# Recognition of a Lumazine Synthase Surface by a Nanobody

The target is bacterial 6,7-dimethyl-8-ribityllumazine synthase.

Target sequence: MIETFEGDHNAKGLRFGVVVSRFNDFITSNLLTGALEGFKESGVEETDLKILKVPGAFEIPQAAKKLCSTESFDAIVCLGAVIRGDTPHFDYICAETSRGIGQVGLDFNIPVLFGVLTTENLEQAVARSGSGSSNKGREAALAAVEMATMYKKL

Starting nanobody, numbered sequentially along the chain shown: QVQLQESGGGLVQPGGSLRLSCAASGRTDNVLYDSWFRQAPGKEREFVATAKVKDGEKFYADSVQGRFTVSRDNAKNTVYLQMNSLKPEDTAVYYCAITKEDDRGVVWLYWGQGTQVTVSS

Computed backbone of the complex, before any changes:
């Protein structure tokens, strides 16, 4: 039998950090709502959550690093929305945001979840920040629970 | 810089129609999307409709699909929301919005002042 470790959906007593950007705040506030519902469904108490709000997606990695540097968290969830315009700005922001979020998780050896929308248009962003299972903030929170609970078993 | 002003709201009976207008002024260059949102009392602001300026592609919230139509009159720099077959649950403050790219390439959402639509007997 191969020794196998899987996460679960019971995060009672675990601590989570959330970094959420304000650009496109209509979208990102919906992502945050979805994430908070995912945490609540997993048994996470409000006193075990900390939320940092940052201006835009570019600032997410540095805020996530700050959280990891100052407190012990079982996982961090990063939420943002970057919508493609007519210039290459979208590509640079998405590349650094994705790279930076990944690096923080590796550097601090804790799960840091990517819940940043990088969409070609407004419709995609709206569709991914609605109610229910299609909300990417909710998906990121549930993935954070799964990673954190799996890590606890190691 | 850009300013948006909605008009055309009012009281209408169920099954009726209204046409909302949104006049844009100031810096109106580099608009990517023309959009409508609404906010019912005690609820969060929700998406209603949008049109992509570049090619005219439109999409709508499921709750209004087939009943509402977004359009633009470029000569008047005005965006419209045609609302047909209105229901009491359509009662809300309606906001027009534009998605606009600034000089740095950052994409922003700009809001109008809002206009009240009330659907009741």
């Amino acid at each position: 039998m191969i020794e196998t470790f899987e996460g679960d959906h019971n995060a009672k007593g675990l601590r989570f950090g959330v970094v959420v950007s304000r650009f496109n705040d209509f979208i990102t506030s919906n992502l945050l709502t979805g994430a908070l519902e995912g945490f609540k469904e997993s048994g996470v108490e409000e006193t075990d959550l900390k939320i940092l709000k940052v201006p835009g997606a570019f600032e997410i990695p540095q805020a996530a690093k700050k959280l990891c540097s100052t407190e012990s968290f079982d996982a961090i969830v990063c939420l943002g929305a970057v919508i493609r315009g007519d210039t290459p700005h979208f590509d640079y922001i998405c590349a650094e945001t994705s790279r930076g979020i990944g690096q923080v998780g590796l550097d601090f050896n804790i799960p840091v979840l990517f819940g940043v929308l990088t969409t070609e248009n407004l419709e995609q962003a709206v569709a991914r920040s609605g109610s229910g299972s299609s909300n990417k903030g909710r998906e990121a929170a549930l993935a954070a629970v799964e990673m954190a609970t799996m890590y606890k078993k190691l | 810089q850009v300013q948006l002003q909605e008009s055309g709201g009012g009281l209408v009976q169920p099954g009726g129609s209204l046409r909302l207008s949104c006049a844009a002024s100031g810096r109106t260059d580099n608009v990517l999307y023309d959009s409508w949102f609404r906010q019912a009392p005690g609820k969060e602001r929700e998406f209603v409709a949008t049109a992509k300026v570049k090619d005219g592609e439109k999409f709508y919230a499921d709750s209004v699909q087939g009943r509402f139509t977004v359009s633009r009159d470029n000569a008047k720099n005005t965006v419209y929301l045609q609302m047909n077959s209105l229901k009491p649950e359509d009662t809300a403050v309606y906001y027009c919005a534009i998605t606009k790219e600034d000089d740095r390439g950052v994409v922003w959402l700009y809001w109008g002042q809002g206009t009240q639509v009330t659907v009741s007997s």

Every structure and binding effect described here is a computed estimate, not a measurement, and would need to be confirmed by experiment.

## 1. E101->K

Residue 101 lies in CDR3. In the starting design, its glutamate reaches a target loop, packing against G85, D86 and T87. Its side chain hydrogen-bonds to the backbone of D86 and T87 and to the side chain of T87, although its negative charge also sits close to that of D86. The replacement puts a positively charged lysine here.

Predicted affinity falls, and the starting design remains the best design so far. The model gives no reliable placement for the altered complex, so the contacts of K101 cannot be read. A plausible reason is the loss of glutamate's hydrogen bonds, which lysine's opposite charge may not make up for.

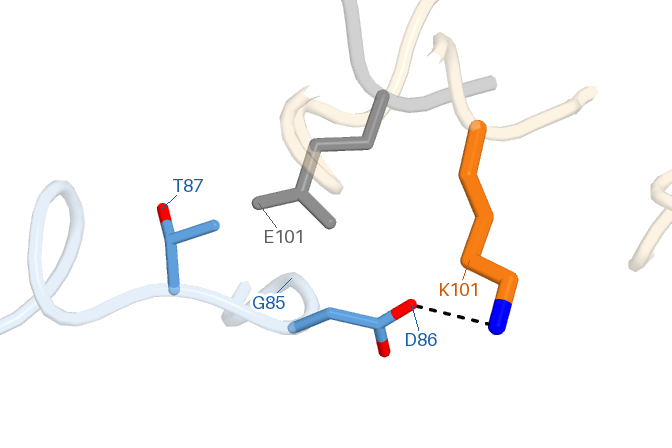
Close-up of E101->K, with the old side chain in gray, the new one in orange and the target's G85, D86 and T87 in blue. Only one of the repeated predictions is pictured each time, with dashes for its possible hydrogen bonds; the text counts only contacts that most of the models share.

## 2. L32->H + G105->P

Two replacements are made together. L32, in CDR1, makes only light contact with the target's R84, G85 and D86, and becomes histidine. G105, in CDR3, hydrogen-bonds through its backbone to the target's H89, and becomes proline.

The double variant is expected to be a weaker binder, so neither replacement is kept. Again the predicted complex is too uncertain to show what the new residues touch. Proline is more rigid than glycine and might disturb the loop, but histidine arrived at the same time, and the loss cannot be assigned to either one.

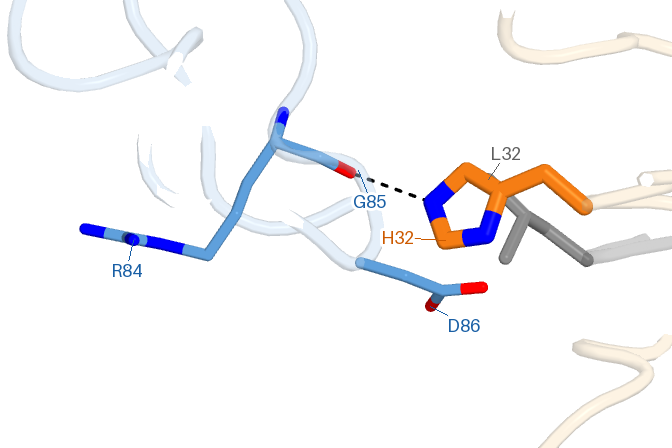
Close-up of L32->H near the target's R84, G85 and D86.

## 3. G105->S

This step returns to G105 alone, whose backbone hydrogen bond to the target's H89 is its one clear contact. Serine adds a small polar side chain.

Predicted affinity is essentially unchanged, and the best design so far stays as it was. S105 keeps the backbone hydrogen bond and also packs against H89. Elsewhere, the backbone of the binder's L109 gains a hydrogen bond to the target's N24, while E101 loses its packing on T87 and its hydrogen bond to that residue's backbone. The gains and losses may roughly cancel.

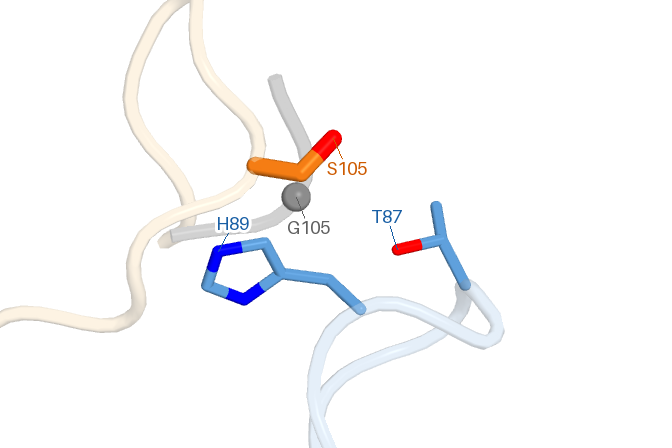
Close-up of G105->S beside the target's T87 and H89.

## 4. L109->I

L109, near the end of CDR3, lightly touches the target's N24 and F26. Isoleucine is equally greasy and has the same number of atoms, but it branches closer to the backbone.

Predicted affinity rises, and I109 is carried forward in the new best design so far. The residue now packs against N24, I83 and L122 of the target. Farther away, L32 packs on D86, F37 on E123 and E44 on G130, while F47 loses V126 and F59 loses E123. The likeliest reason is that isoleucine's shape fills this partly greasy site better.

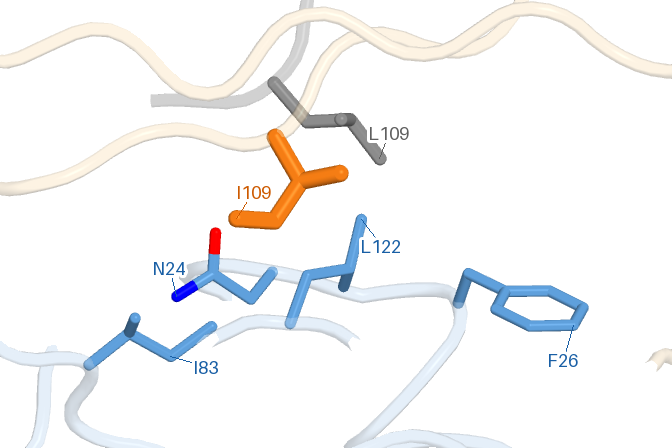
Close-up of L109->I with the target's N24, F26, I83 and L122.

## 5. G105->L

Position 105 is tested again, now with I109 in place. Glycine still offers the target only a backbone hydrogen bond to H89. Leucine brings a sizeable greasy side chain.

The variant scores below the best design so far in predicted affinity, and glycine is retained. L105 preserves the backbone hydrogen bond and packs against T87 and H89, yet the neighboring E101 loses its packing on T87 and both of its hydrogen bonds to that residue. The added bulk probably displaces E101 from a better set of interactions.

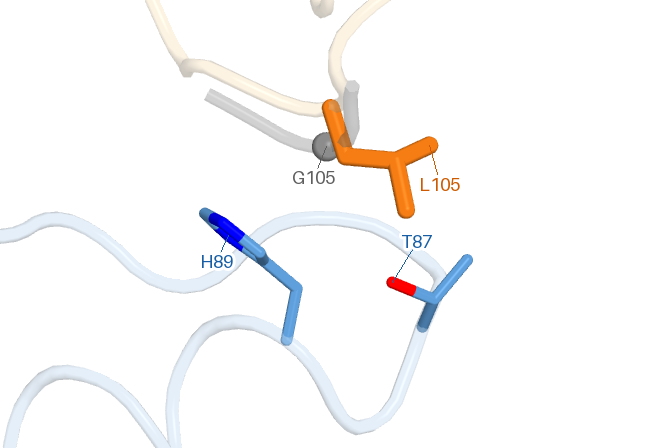
Close-up of G105->L beside the target's T87 and H89.

## 6. V107->H

V107, in CDR3, packs its small greasy side chain against the target's I83. Histidine is larger, aromatic and more polar.

Predicted affinity falls sharply, and valine stays. By contact alone this is surprising: H107 packs on F23, I83 and R84, and its side chain hydrogen-bonds to the backbone of I83. Meanwhile, F37 loses its packing on E123, and E101 loses its packing on G85 and D86. One inference is that a polar ring suits the site beside I83 less well than valine, and that its new contacts come at the expense of others.

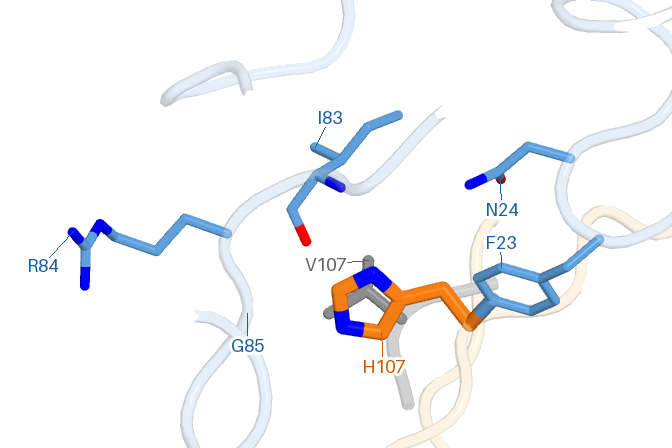
Close-up of V107->H with the target's F23, N24, I83, R84 and G85.

## 7. A97->V + G105->I

A97, at the start of CDR3, has slight contact with the target's L122 and becomes valine. G105, with its backbone hydrogen bond to H89, becomes isoleucine. Both replacements add greasy bulk.

The pair is expected to be a much weaker binder, and neither is carried forward. No dependable arrangement of the complex emerges, so the new contacts are unknown. Crowding is a reasonable suspicion, but the step cannot show whether it arises at 97, at 105 or at both.

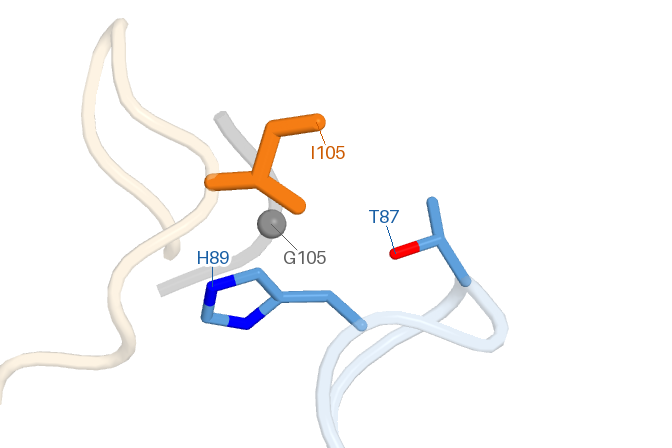
Close-up of G105->I beside the target's T87 and H89.

## 8. Y33->H + R104->L

Y33, in CDR1, grazes the target's E120 in the best design so far, and becomes histidine. R104, in CDR3, lightly touches H89, and becomes leucine, which removes a positive charge.

Predicted affinity rises, and both replacements are carried forward. The contacts offer little explanation: H33 has no lasting contact with the target, and L104 touches H89 as lightly as arginine did. The benefit belongs to the pair, and its source remains open.

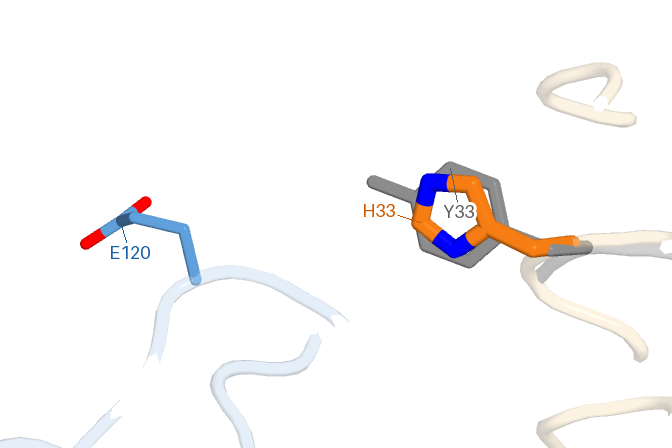
Close-up of Y33->H near the target's E120.

## 9. V106->W

V106, in CDR3, packs on the target's F23 and H89. Tryptophan replaces this small side chain with a large aromatic one that can also form a hydrogen bond.

The variant scores above the best design so far in predicted affinity, and W106 is carried forward. It packs on F23, H89 and I93, and its side chain hydrogen-bonds to H89. The backbone of V107 also gains a hydrogen bond to N24. The improvement probably reflects the broader aromatic surface set against F23 and its neighbors.

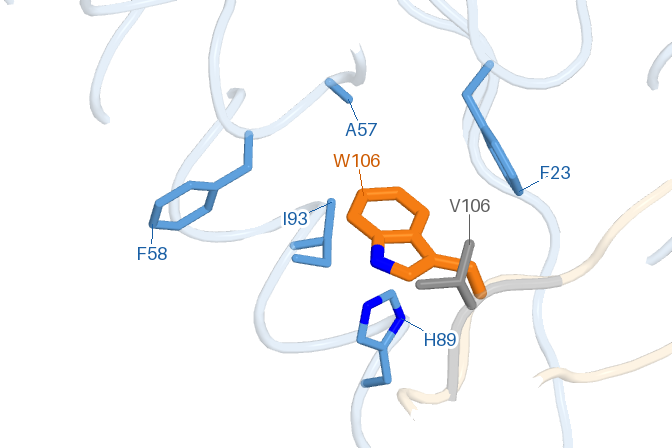
Close-up of V106->W with the target's F23, A57, F58, H89 and I93.

## 10. E101->K

The replacement from the first step is repeated in the improved background. E101 packs on the target's G85 and D86, and its side chain hydrogen-bonds to the backbone of both D86 and T87 and to the T87 side chain. Its charge still lies near that of D86.

This time, predicted affinity falls by a large margin, and glutamate stays. The complex can now be read: K101 packs on D86 and forms a salt bridge with it, but glutamate's hydrogen bonds are gone. Those bonds appear to be worth more here than the attraction of opposite charges.

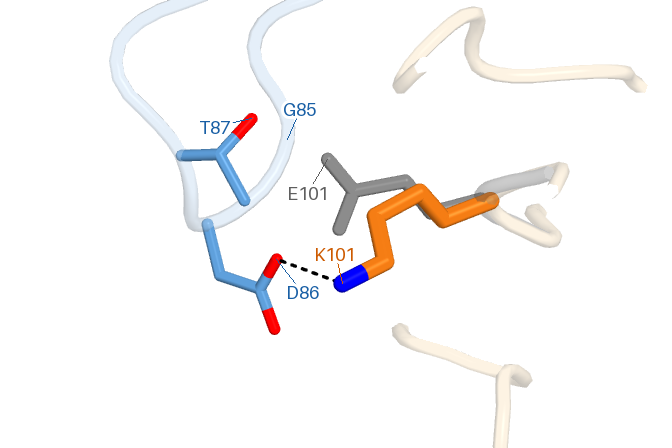
Close-up of E101->K with the target's G85, D86 and T87.

## 11. F59->A + I109->G

F59, in CDR2, has no lasting contact with the target in the best design so far, and becomes alanine. I109 packs on N24, I83 and L122 and hydrogen-bonds to N24 through its backbone. It becomes glycine.

The double variant is expected to be a weaker binder, and both original residues remain. A59 touches nothing steadily. G109 keeps the backbone hydrogen bond but loses all of the packing. That loss is a likely contributor, though an effect of the alanine cannot be excluded.

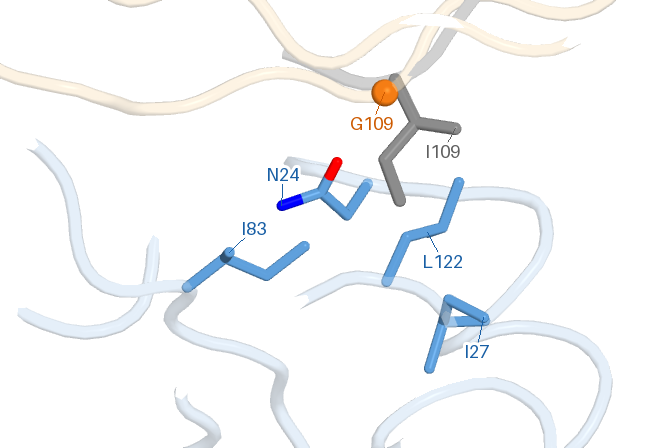
Close-up of I109->G with the target's N24, I27, I83 and L122.

## 12. F59->L

Here F59 changes alone. The phenylalanine has no steady target contact, and leucine is a smaller, non-aromatic but still greasy substitute.

Predicted affinity barely differs from that of the best design so far, which is left unchanged. L59 only brushes the target's E123. A residue with so little contact would be expected to tolerate such a modest change.

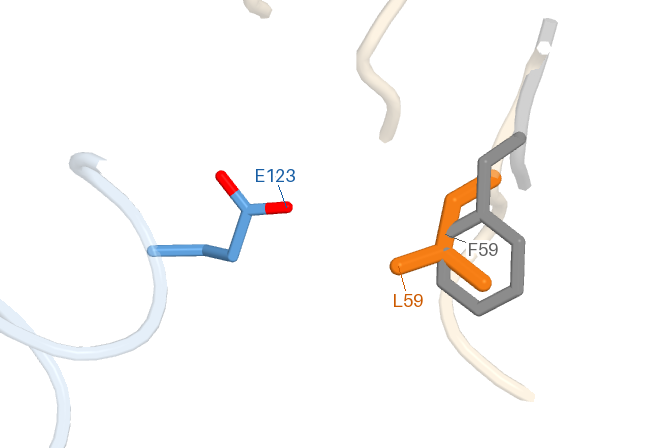
Close-up of F59->L near the target's E123.

## 13. L32->S

L32, in CDR1, lies lightly against the target's R84, G85 and D86. Serine is smaller and polar.

Predicted affinity drops steeply, and leucine is kept. S32 makes no lasting contact, and the whole binder settles differently on the target. H33 gains a hydrogen bond to E123, F37 packs on F26 and F47 on V126, but F37 loses E123, and E44 loses both G130 and its hydrogen bond to the backbone of S131. Leucine's greasy bulk may help hold the preferred placement, despite its light contact.

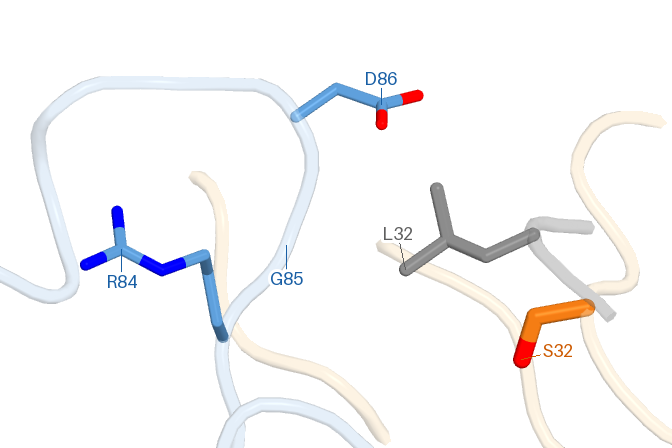
Close-up of L32->S with the target's R84, G85 and D86.

## 14. L104->H + V107->E

L104 lightly touches the target's H89 and becomes histidine. V107 packs on I83 and hydrogen-bonds to N24 through its backbone. It becomes glutamate, which is negatively charged.

The pair scores far below the best design so far in predicted affinity, and neither is adopted. H104 still only grazes H89. E107 continues to pack on I83 but loses the backbone hydrogen bond to N24, while L32 gains packing on G85. A charged group beside greasy I83 is a plausible cause, but the two effects are not separated.

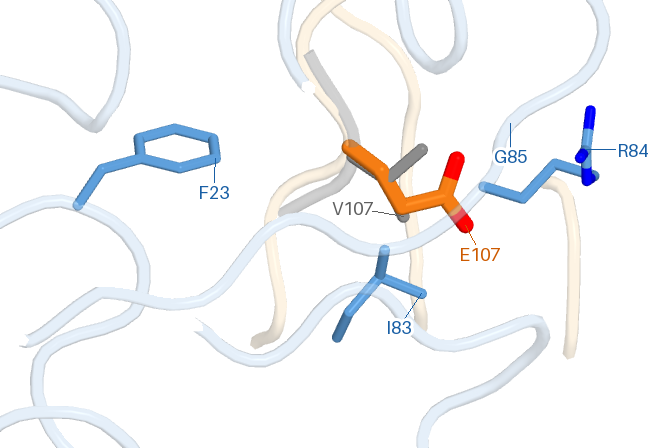
Close-up of V107->E with the target's F23, I83, R84 and G85.

## 15. G105->A

G105 again contributes its backbone hydrogen bond to the target's H89. Alanine adds just one methyl group.

Predicted affinity falls, and glycine stays. A105 retains the backbone hydrogen bond and packs on T87 and H89, but E101 loses its hydrogen bond to the T87 side chain. Even a small side chain may disturb E101's hold on this loop.

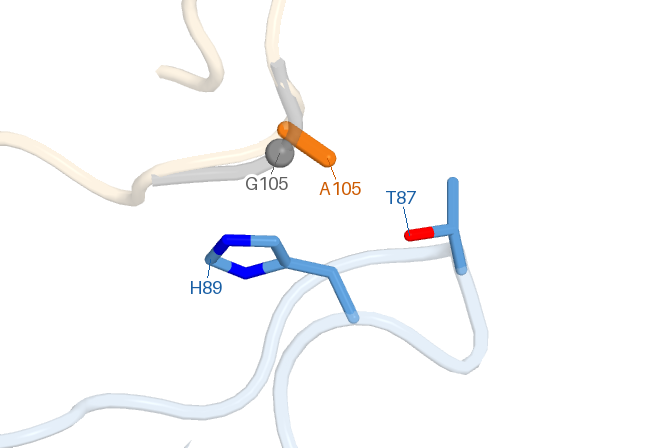
Close-up of G105->A beside the target's T87 and H89.

## The best design overall

The best design combines Y33->H, R104->L, V106->W and L109->I, and is expected to be a far stronger binder than the starting nanobody.

Final sequence: QVQLQESGGGLVQPGGSLRLSCAASGRTDNVLHDSWFRQAPGKEREFVATAKVKDGEKFYADSVQGRFTVSRDNAKNTVYLQMNSLKPEDTAVYYCAITKEDDLGWVWIYWGQGTQVTVSS

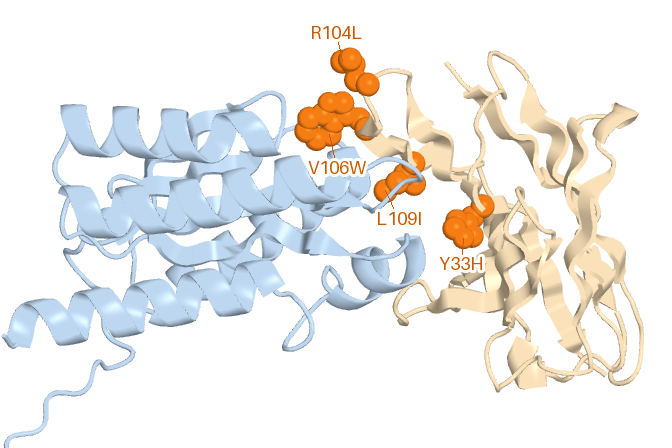
The whole final complex, with the target in pale blue, the binder in pale orange and the side chains that differ from the start as orange spheres.

## What this target favors in a binder

The predictions favor a CDR3-centered interface. At 101, they favor glutamate, whose side chain can hydrogen-bond to the target's D86 and T87 loop; lysine does worse in both backgrounds, even when it forms a salt bridge. At 105, glycine is the safest choice. Serine is about equal in the starting design, but alanine and leucine each lower predicted affinity later, and both weaken E101's hold on T87.

At 106, a large aromatic residue suits the surface formed by F23, H89 and I93. At 107, a small greasy side chain such as valine fits beside I83; histidine alone is strongly disfavored, and glutamate fares badly in a pair. At 109, isoleucine is favored over leucine, packing on N24, I83 and L122. Glycine gives up that packing, though it was tried only alongside a change at 59.

In CDR1, leucine at 32 matters more than its light contact suggests, and serine there is best avoided. Position 59 accepts leucine in place of phenylalanine. Histidine at 33 and leucine at 104 are favored as a pair, with their separate contributions unknown. The framework residues F37, E44, R45, F47 and W111 also touch the target in the final model, but none was replaced, so their importance remains untested.